Antibody Fv mutations against a Motilimonas DUF2492 family protein

The starting design is an antibody Fv modelled against a DUF2492 family protein from Motilimonas, possibly a single domain of it. All structures here are predictions, and each binding verdict is computed from them rather than measured.

Target: MSNKVHVHDVLNMMSQSAEQYSTDSLIAAMQRTFGEDAQYRSCSQQGMDAAQAVSFLKGKGKFEGDDSGFTRKAGDTCSHS

Starting design: VH: QVQLQQSDAELVKPGASVKISCKASGYTSKDLFIHWVKQKPEQGLEWIGYILVYSGSTKYNEKFKGKATLTADKSSSTAYMQLNSLTSEDSAVYFCKMSLPGYWGQGTTLTVSS VL: DIVMTQSQKFMSTSLGNRVSVTCKASQNIGNWLAWFQQKPGQSPKTLIYSASKRHSGVPDRFTGSGSGTDFTLTINNVQSEDLAEYFCQQHFFYPYTFGGGTKLEIK

Numbering is sequential along each chain. Binder residues are marked HC (heavy chain) or LC (light chain), and unmarked residues are the target's.

The HC sits on a target helix. HC Phe33 packs against Asp24, Ile27 and Ala28, HC His35 and HC Ser99 hydrogen-bond to Asp24, and HC Asp31 forms a salt bridge with Arg32. The LC covers helical Ser55, Lys58 and Gly59 and the acidic loop at Asp66 and Asp67. The baseline is the best design so far, initially this one.

1. Q: Is the predicted effect of HC D31S with LC H91N on affinity positive, negative or null? A: Strongly negative. The pose shifts. HC Ser31 lacks the aspartate's Arg32 salt bridge and Ala28 packing, and only grazes Gln20. LC Asn91 loses the histidine's hydrogen bond to Lys58, instead meeting Asp66 and the Asp67 backbone. Either mutation could be responsible.

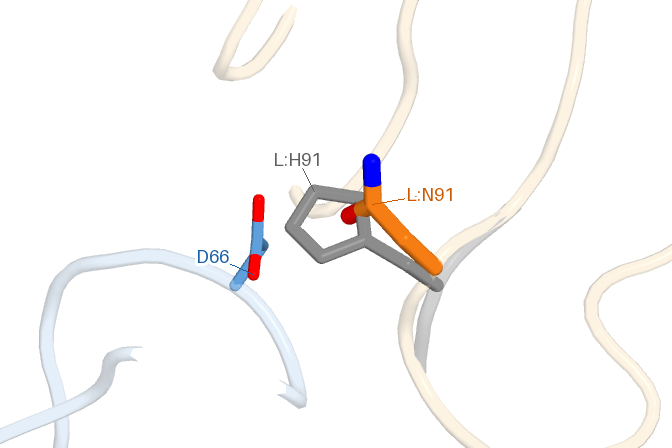
LC H91N near Asp66, with the old binder laid onto the new pose (old side chain gray, new orange, target residues blue). These views use one predicted model apiece and draw its polar contacts as dashes; the text follows the consensus of the predictions, so the two can differ.

2. Q: Would dropping HC L100S with LC F93V mean missing a better binder? A: Yes, predicted binding improves, and this mutant becomes the baseline. HC Ser100 brushes Ser22 and Asp67, where leucine had no stable contact, and LC Val93 keeps the phenylalanine's packing on Ser55. A small polar residue may suit the acidic loop, although HC Ser99 lets go of Asp24 and HC Phe33 of Ala28.

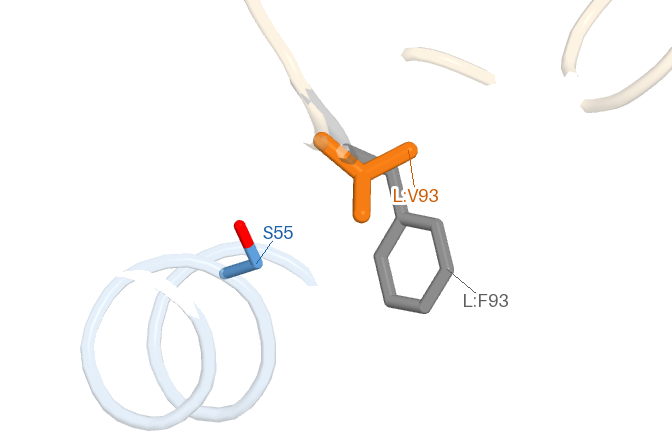
LC F93V beside Ser55.

3. Q: Does HC D31V with HC S100V make the Fv bind better? A: No, predicted binding is far worse. HC Val31 packs on Ser25 and Ala28 but cannot pair with Arg32, while HC Val100 only skims Asp67. Removing polar groups near charged partners probably costs more than the restored bond from HC Ser99 to Asp24 returns.

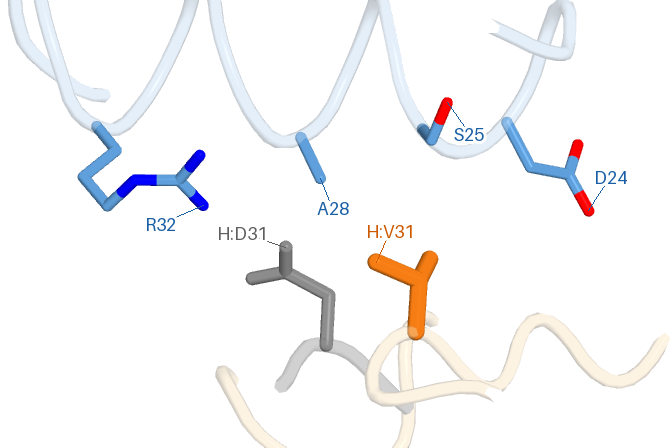
HC D31V among Asp24, Ser25, Ala28 and Arg32.

4. Q: Is HC D31I with LC F92P a predicted improvement or regression? A: A large regression, with no reliable pose. Isoleucine cannot form the Arg32 salt bridge. Proline may distort the loop where LC Phe92 bonds to Ser55 through its backbone and covers Lys58 and Gly59.

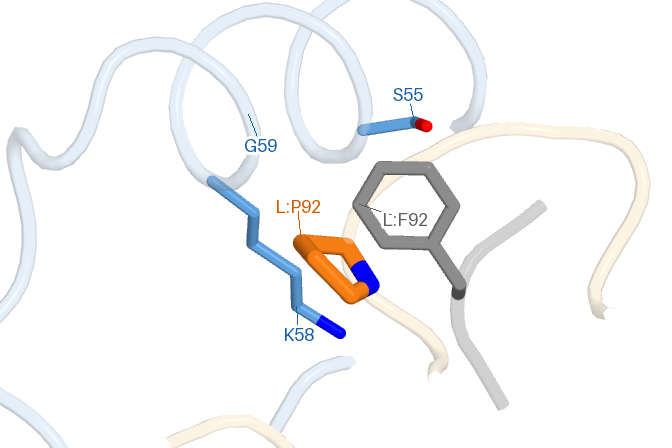
LC F92P with Ser55, Lys58 and Gly59.

5. Q: Which way should HC Y50R with HC S100T shift affinity? A: Downward, by prediction. HC Arg50 keeps the tyrosine's faint touch on Ile27 but not Ala51, and HC Lys59 also leaves Ala51. HC Thr100 grazes only Asp67. A charge may fit poorly beside these nonpolar residues, despite polar contacts gained elsewhere with Asp24 and Asp66.

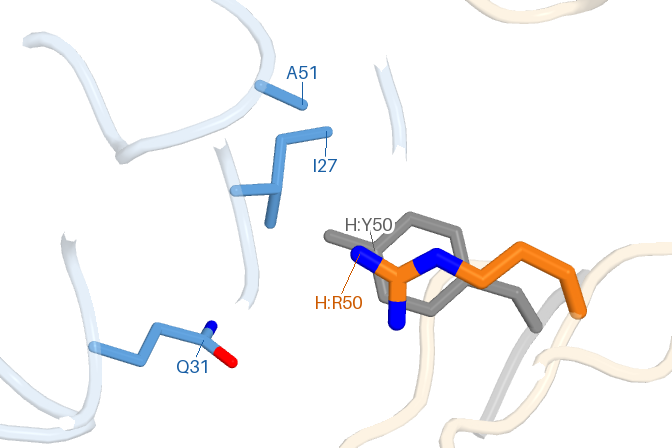
HC Y50R near Ile27, Gln31 and Ala51.

6. Q: True or false: combining HC F33E, HC S57I, LC N31I and LC Y94F favors binding. A: False; predicted binding falls sharply, and the pose is uncertain. Glutamate replaces the ring against Asp24 and Ile27, plausibly repelling the former. HC Ile57 lacks the hydroxyl for bonding to Gln31. LC Tyr94 had packed on Ala51, while LC Asn31 had no lasting contact. Blame cannot be assigned among the four.

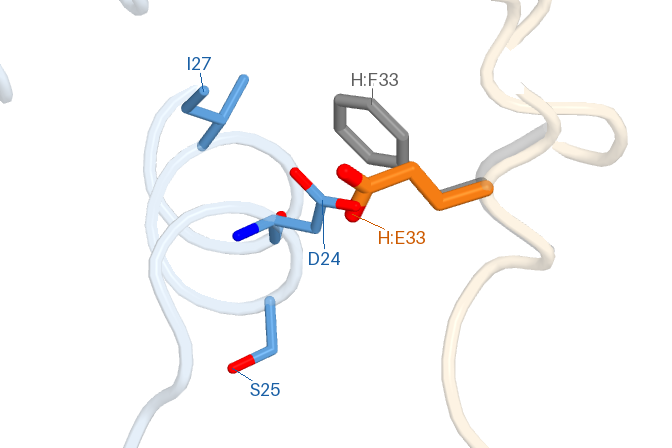
HC F33E laid onto the earlier pose, near Asp24, Ser25 and Ile27.

7. Q: What is the predicted effect of HC D31M with LC S50R on affinity? A: Strongly negative. HC Met31 gives up Arg32 and Ala28 for glancing contacts with Glu19 and Ser25. LC Arg50 still packs on Asp66 but bonds to the backbone of Gly65 instead of Asp67. Arginine looks complementary to this acidic loop, yet forms no salt bridge and may be too long.

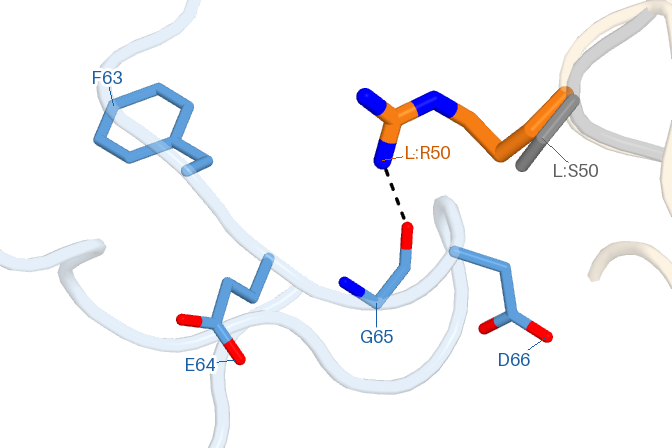
LC S50R near Phe63, Glu64, Gly65 and Asp66, with the old binder laid onto the new pose.

8. Q: Would skipping LC S50T with LC Y96F forfeit a better binder? A: No, predicted binding declines. LC Thr50 stays on Asp66 but loses the hydrogen bond to the Asp67 backbone, perhaps because branching misplaces its hydroxyl. LC Phe96 skims Thr23 and Lys58 as tyrosine did. A regained salt bridge from LC Lys53 to Asp66 does not rescue the mutant.

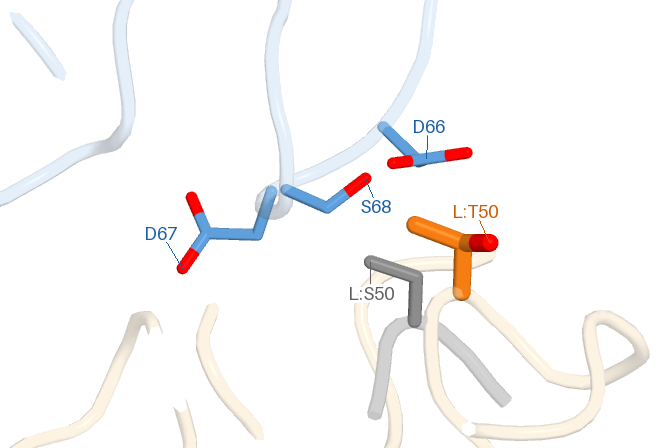
LC S50T beside Asp66, Asp67 and Ser68.

9. Q: Does HC D31E with LC Y96G strengthen binding? A: No, predicted binding is about the same, so the baseline stays. HC Glu31 keeps Ala28 but loses the Arg32 salt bridge, suggesting that negative charge here may matter more than that exact pairing. LC Gly96 sheds only faint contacts with Thr23 and Lys58, and LC Tyr94 gains Ile27.

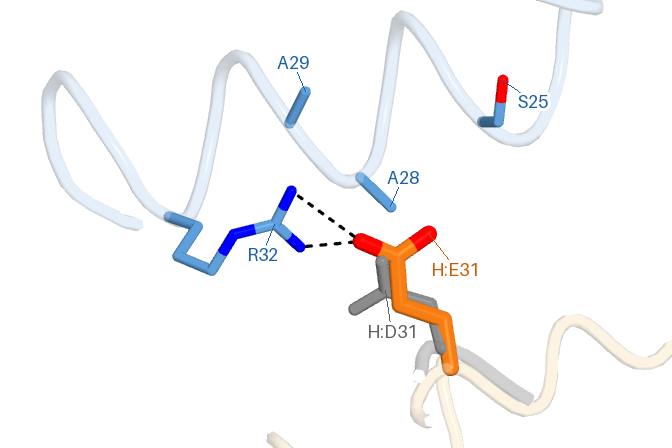
HC D31E among Ser25, Ala28, Ala29 and Arg32.

10. Q: Is LC W32Y with LC Y49I a predicted improvement or regression? A: An improvement, and both mutations enter the baseline. LC Tyr32 retains only Lys58 of the tryptophan's partners, losing Phe63, Asp67 and Phe70. In the framework, LC Ile49 packs on Ser68 as tyrosine did, and elsewhere LC Tyr94 gains Ile27. These contacts do not readily explain the result.

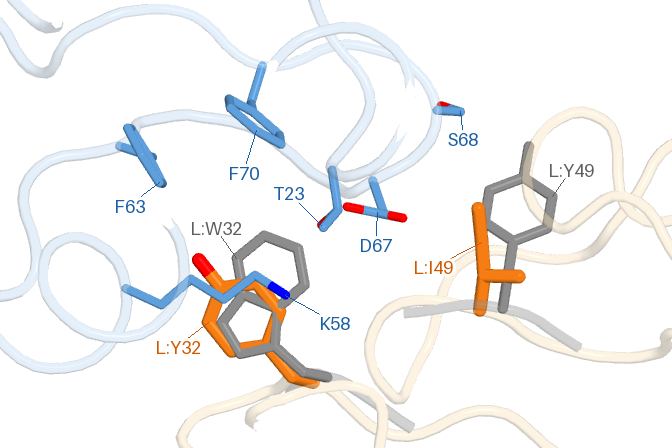
LC W32Y and LC Y49I with Thr23, Lys58, Phe63, Asp67, Ser68 and Phe70.

11. Q: In which direction should HC S55T with HC G102A move affinity? A: Neither; predicted affinity is about level, and the baseline stands. HC Thr55 brushes Glu36, where serine also reached Gln31, and HC position 102 has no stable contact either way. These modest changes seem tolerated, though HC His35 and LC Tyr94 lose some packing.

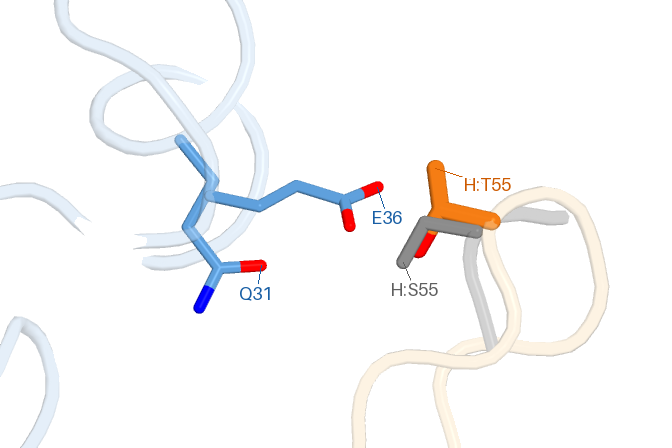
HC S55T near Gln31 and Glu36.

12. Q: True or false: HC L32Y with HC S100G favors binding. A: False; the prediction is far worse and yields no dependable pose. In this baseline, HC Ser100 hydrogen-bonds to the Asp67 backbone, and glycine removes its hydroxyl. HC Leu32 has no persistent target contact, but a bulkier tyrosine could disturb its loop.

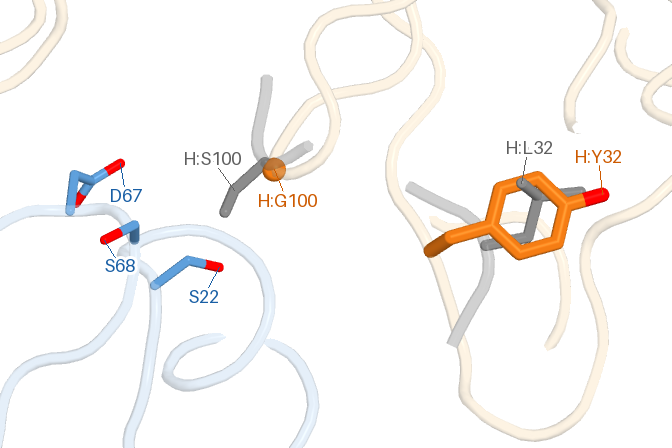
HC S100G and HC L32Y laid onto the earlier pose, with Ser22, Asp67 and Ser68.

13. Q: What is the predicted effect of HC F33V, HC S55E, HC G56F and LC Y96F together? A: Negative. HC Glu55 gains packing on Gln31 and a salt bridge with Arg32, but HC Val33 reaches only Asp24, losing Ile27. HC Phe56 finds no partner, and LC Phe96 merely grazes Lys58. Losing the ring at HC 33, or the flexible glycine at HC 56, may outweigh the new charge pair.

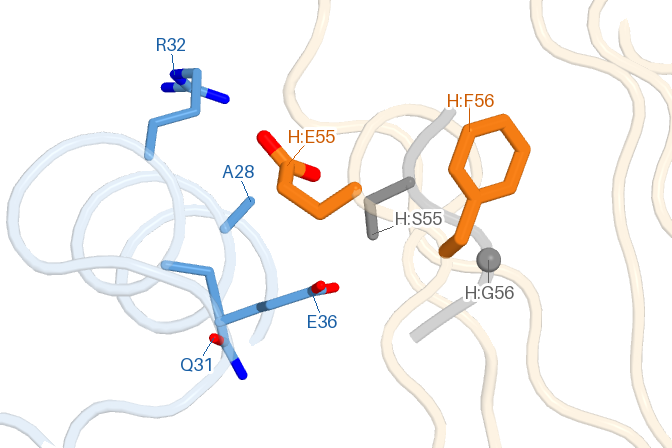
HC S55E and HC G56F near Ala28, Gln31, Arg32 and Glu36.

14. Q: Would leaving out LC S50R with LC Y94V mean missing a better binder? A: No, predicted binding drops steeply, and no pose is convincing. Arginine again replaces the serine that bonds to the Asp67 backbone. Valine may be too short to cover Ile27 and Ala51 as LC Tyr94 does.

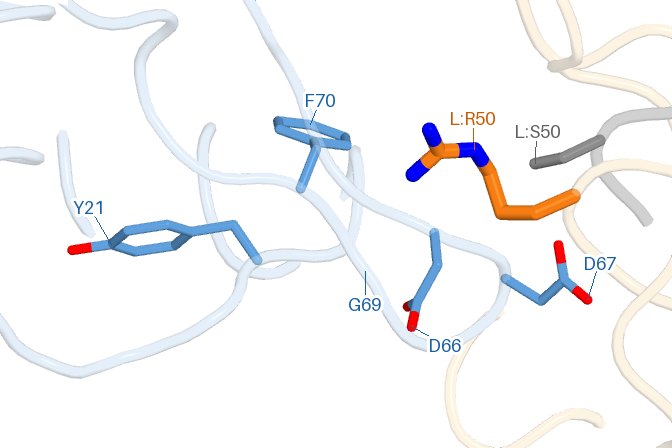
LC S50R with Tyr21, Asp66, Asp67, Gly69 and Phe70.

15. Q: Does combining HC V53I, HC Y54F, HC S55T and LC H91D improve binding? A: Yes, predicted binding rises, and all four join the baseline. HC Thr55 now packs on Glu36, and HC Phe33 regains Ala28, while HC positions 53 and 54 remain without stable contacts. LC Asp91 keeps the backbone bond to Lys58 but trades packing on Asp67 for a like-charge approach. Attraction to Lys58 may offset this. HC S55T gave no gain in mutant 11, and no single mutation can be credited.

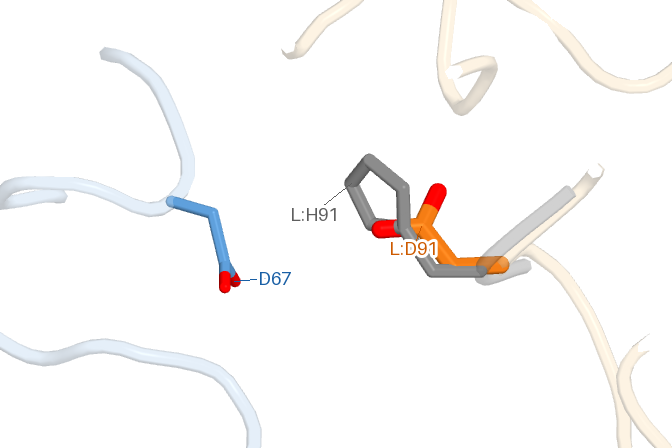
LC H91D beside Asp67.

16. Q: Is HC F33R with LC V93S a predicted improvement or regression? A: A large regression, without a trustworthy pose. Arginine might pair with Asp24, but probably replaces the ring poorly against Ile27 and Ala28. LC Ser93 also offers less nonpolar surface than the valine that packs on Ser55.

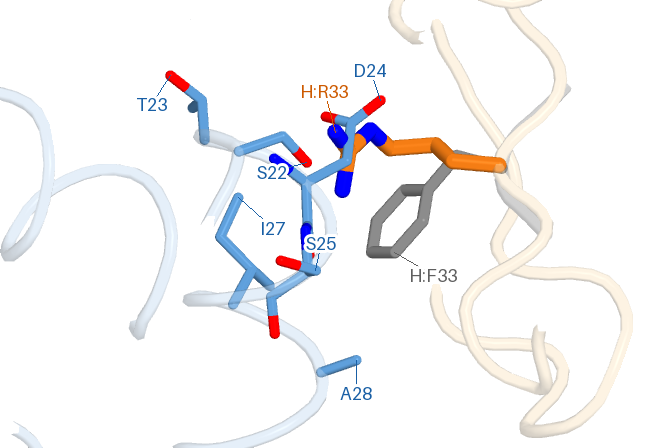
HC F33R laid onto the earlier pose, near Ser22, Thr23, Asp24, Ser25, Ile27 and Ala28.

17. Q: Which way should HC S99T with LC F92L shift affinity? A: Downward, by prediction. HC Thr99 packs on and hydrogen-bonds to Asp24, which serine only brushed, but HC His35 loses its own bond there and HC Phe33 leaves Ala28. LC Leu92 keeps Ser55 and Lys58 but misses Gly59. The mutant apparently swaps one hydrogen bond for another while losing packing.

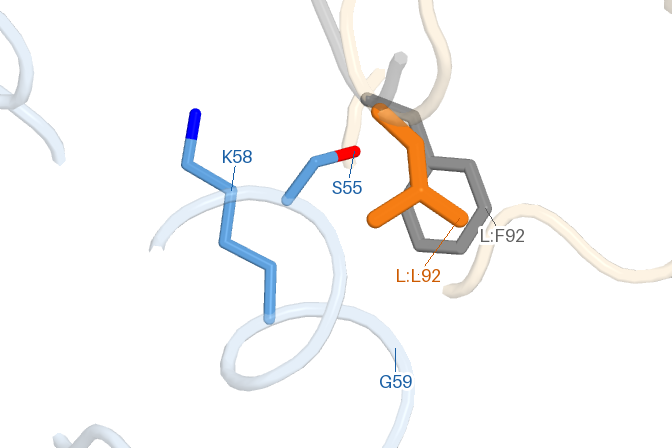
LC F92L with Ser55, Lys58 and Gly59.

The best design is mutant 15, predicted to bind far better than the start, with a confidently modelled interface. It carries HC V53I, Y54F, S55T and L100S, and LC W32Y, Y49I, H91D and F93V.

Final design: VH: QVQLQQSDAELVKPGASVKISCKASGYTSKDLFIHWVKQKPEQGLEWIGYILIFTGSTKYNEKFKGKATLTADKSSSTAYMQLNSLTSEDSAVYFCKMSSPGYWGQGTTLTVSS VL: DIVMTQSQKFMSTSLGNRVSVTCKASQNIGNYLAWFQQKPGQSPKTLIISASKRHSGVPDRFTGSGSGTDFTLTINNVQSEDLAEYFCQQDFVYPYTFGGGTKLEIK

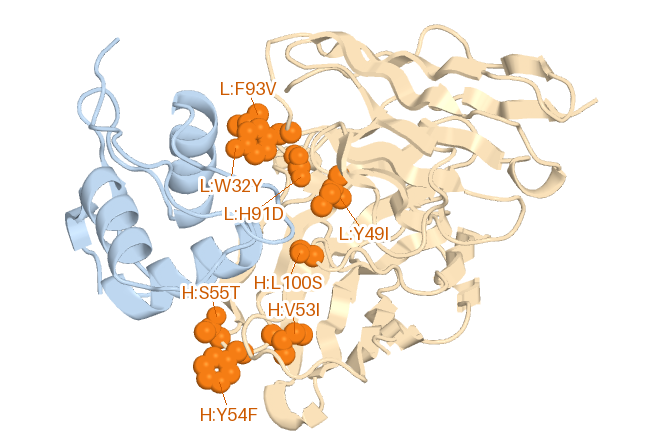
The final complex, with the target pale blue, the binder pale orange and side chains that differ from the start as orange spheres.

Because the mutations came in groups, preferences at single positions are inferences. On the HC, the predictions favor an acidic residue at 31 near Arg32, phenylalanine at 33 over Ile27 and Ala28, and a small hydroxyl at 100 for the Asp67 backbone. The best design also keeps HC His35 bonded to Asp24, HC Ser57 to Gln31 and HC Lys59 paired with Asp49.

On the LC, they favor serine at 50 and lysine at 53 beside Asp66, aromatic rings at 32 and 92 against Lys58, valine at 93 on Ser55, and tyrosine at 94 on Ala51. Aspartate or histidine at LC 91 preserves the backbone bond to Lys58.

The predictions disfavor mutants with an uncharged residue at HC 31, a charged or smaller one at HC 33, arginine at position 50 of either chain, or proline at LC 92. An added salt bridge or hydrogen bond does not by itself ensure better predicted binding.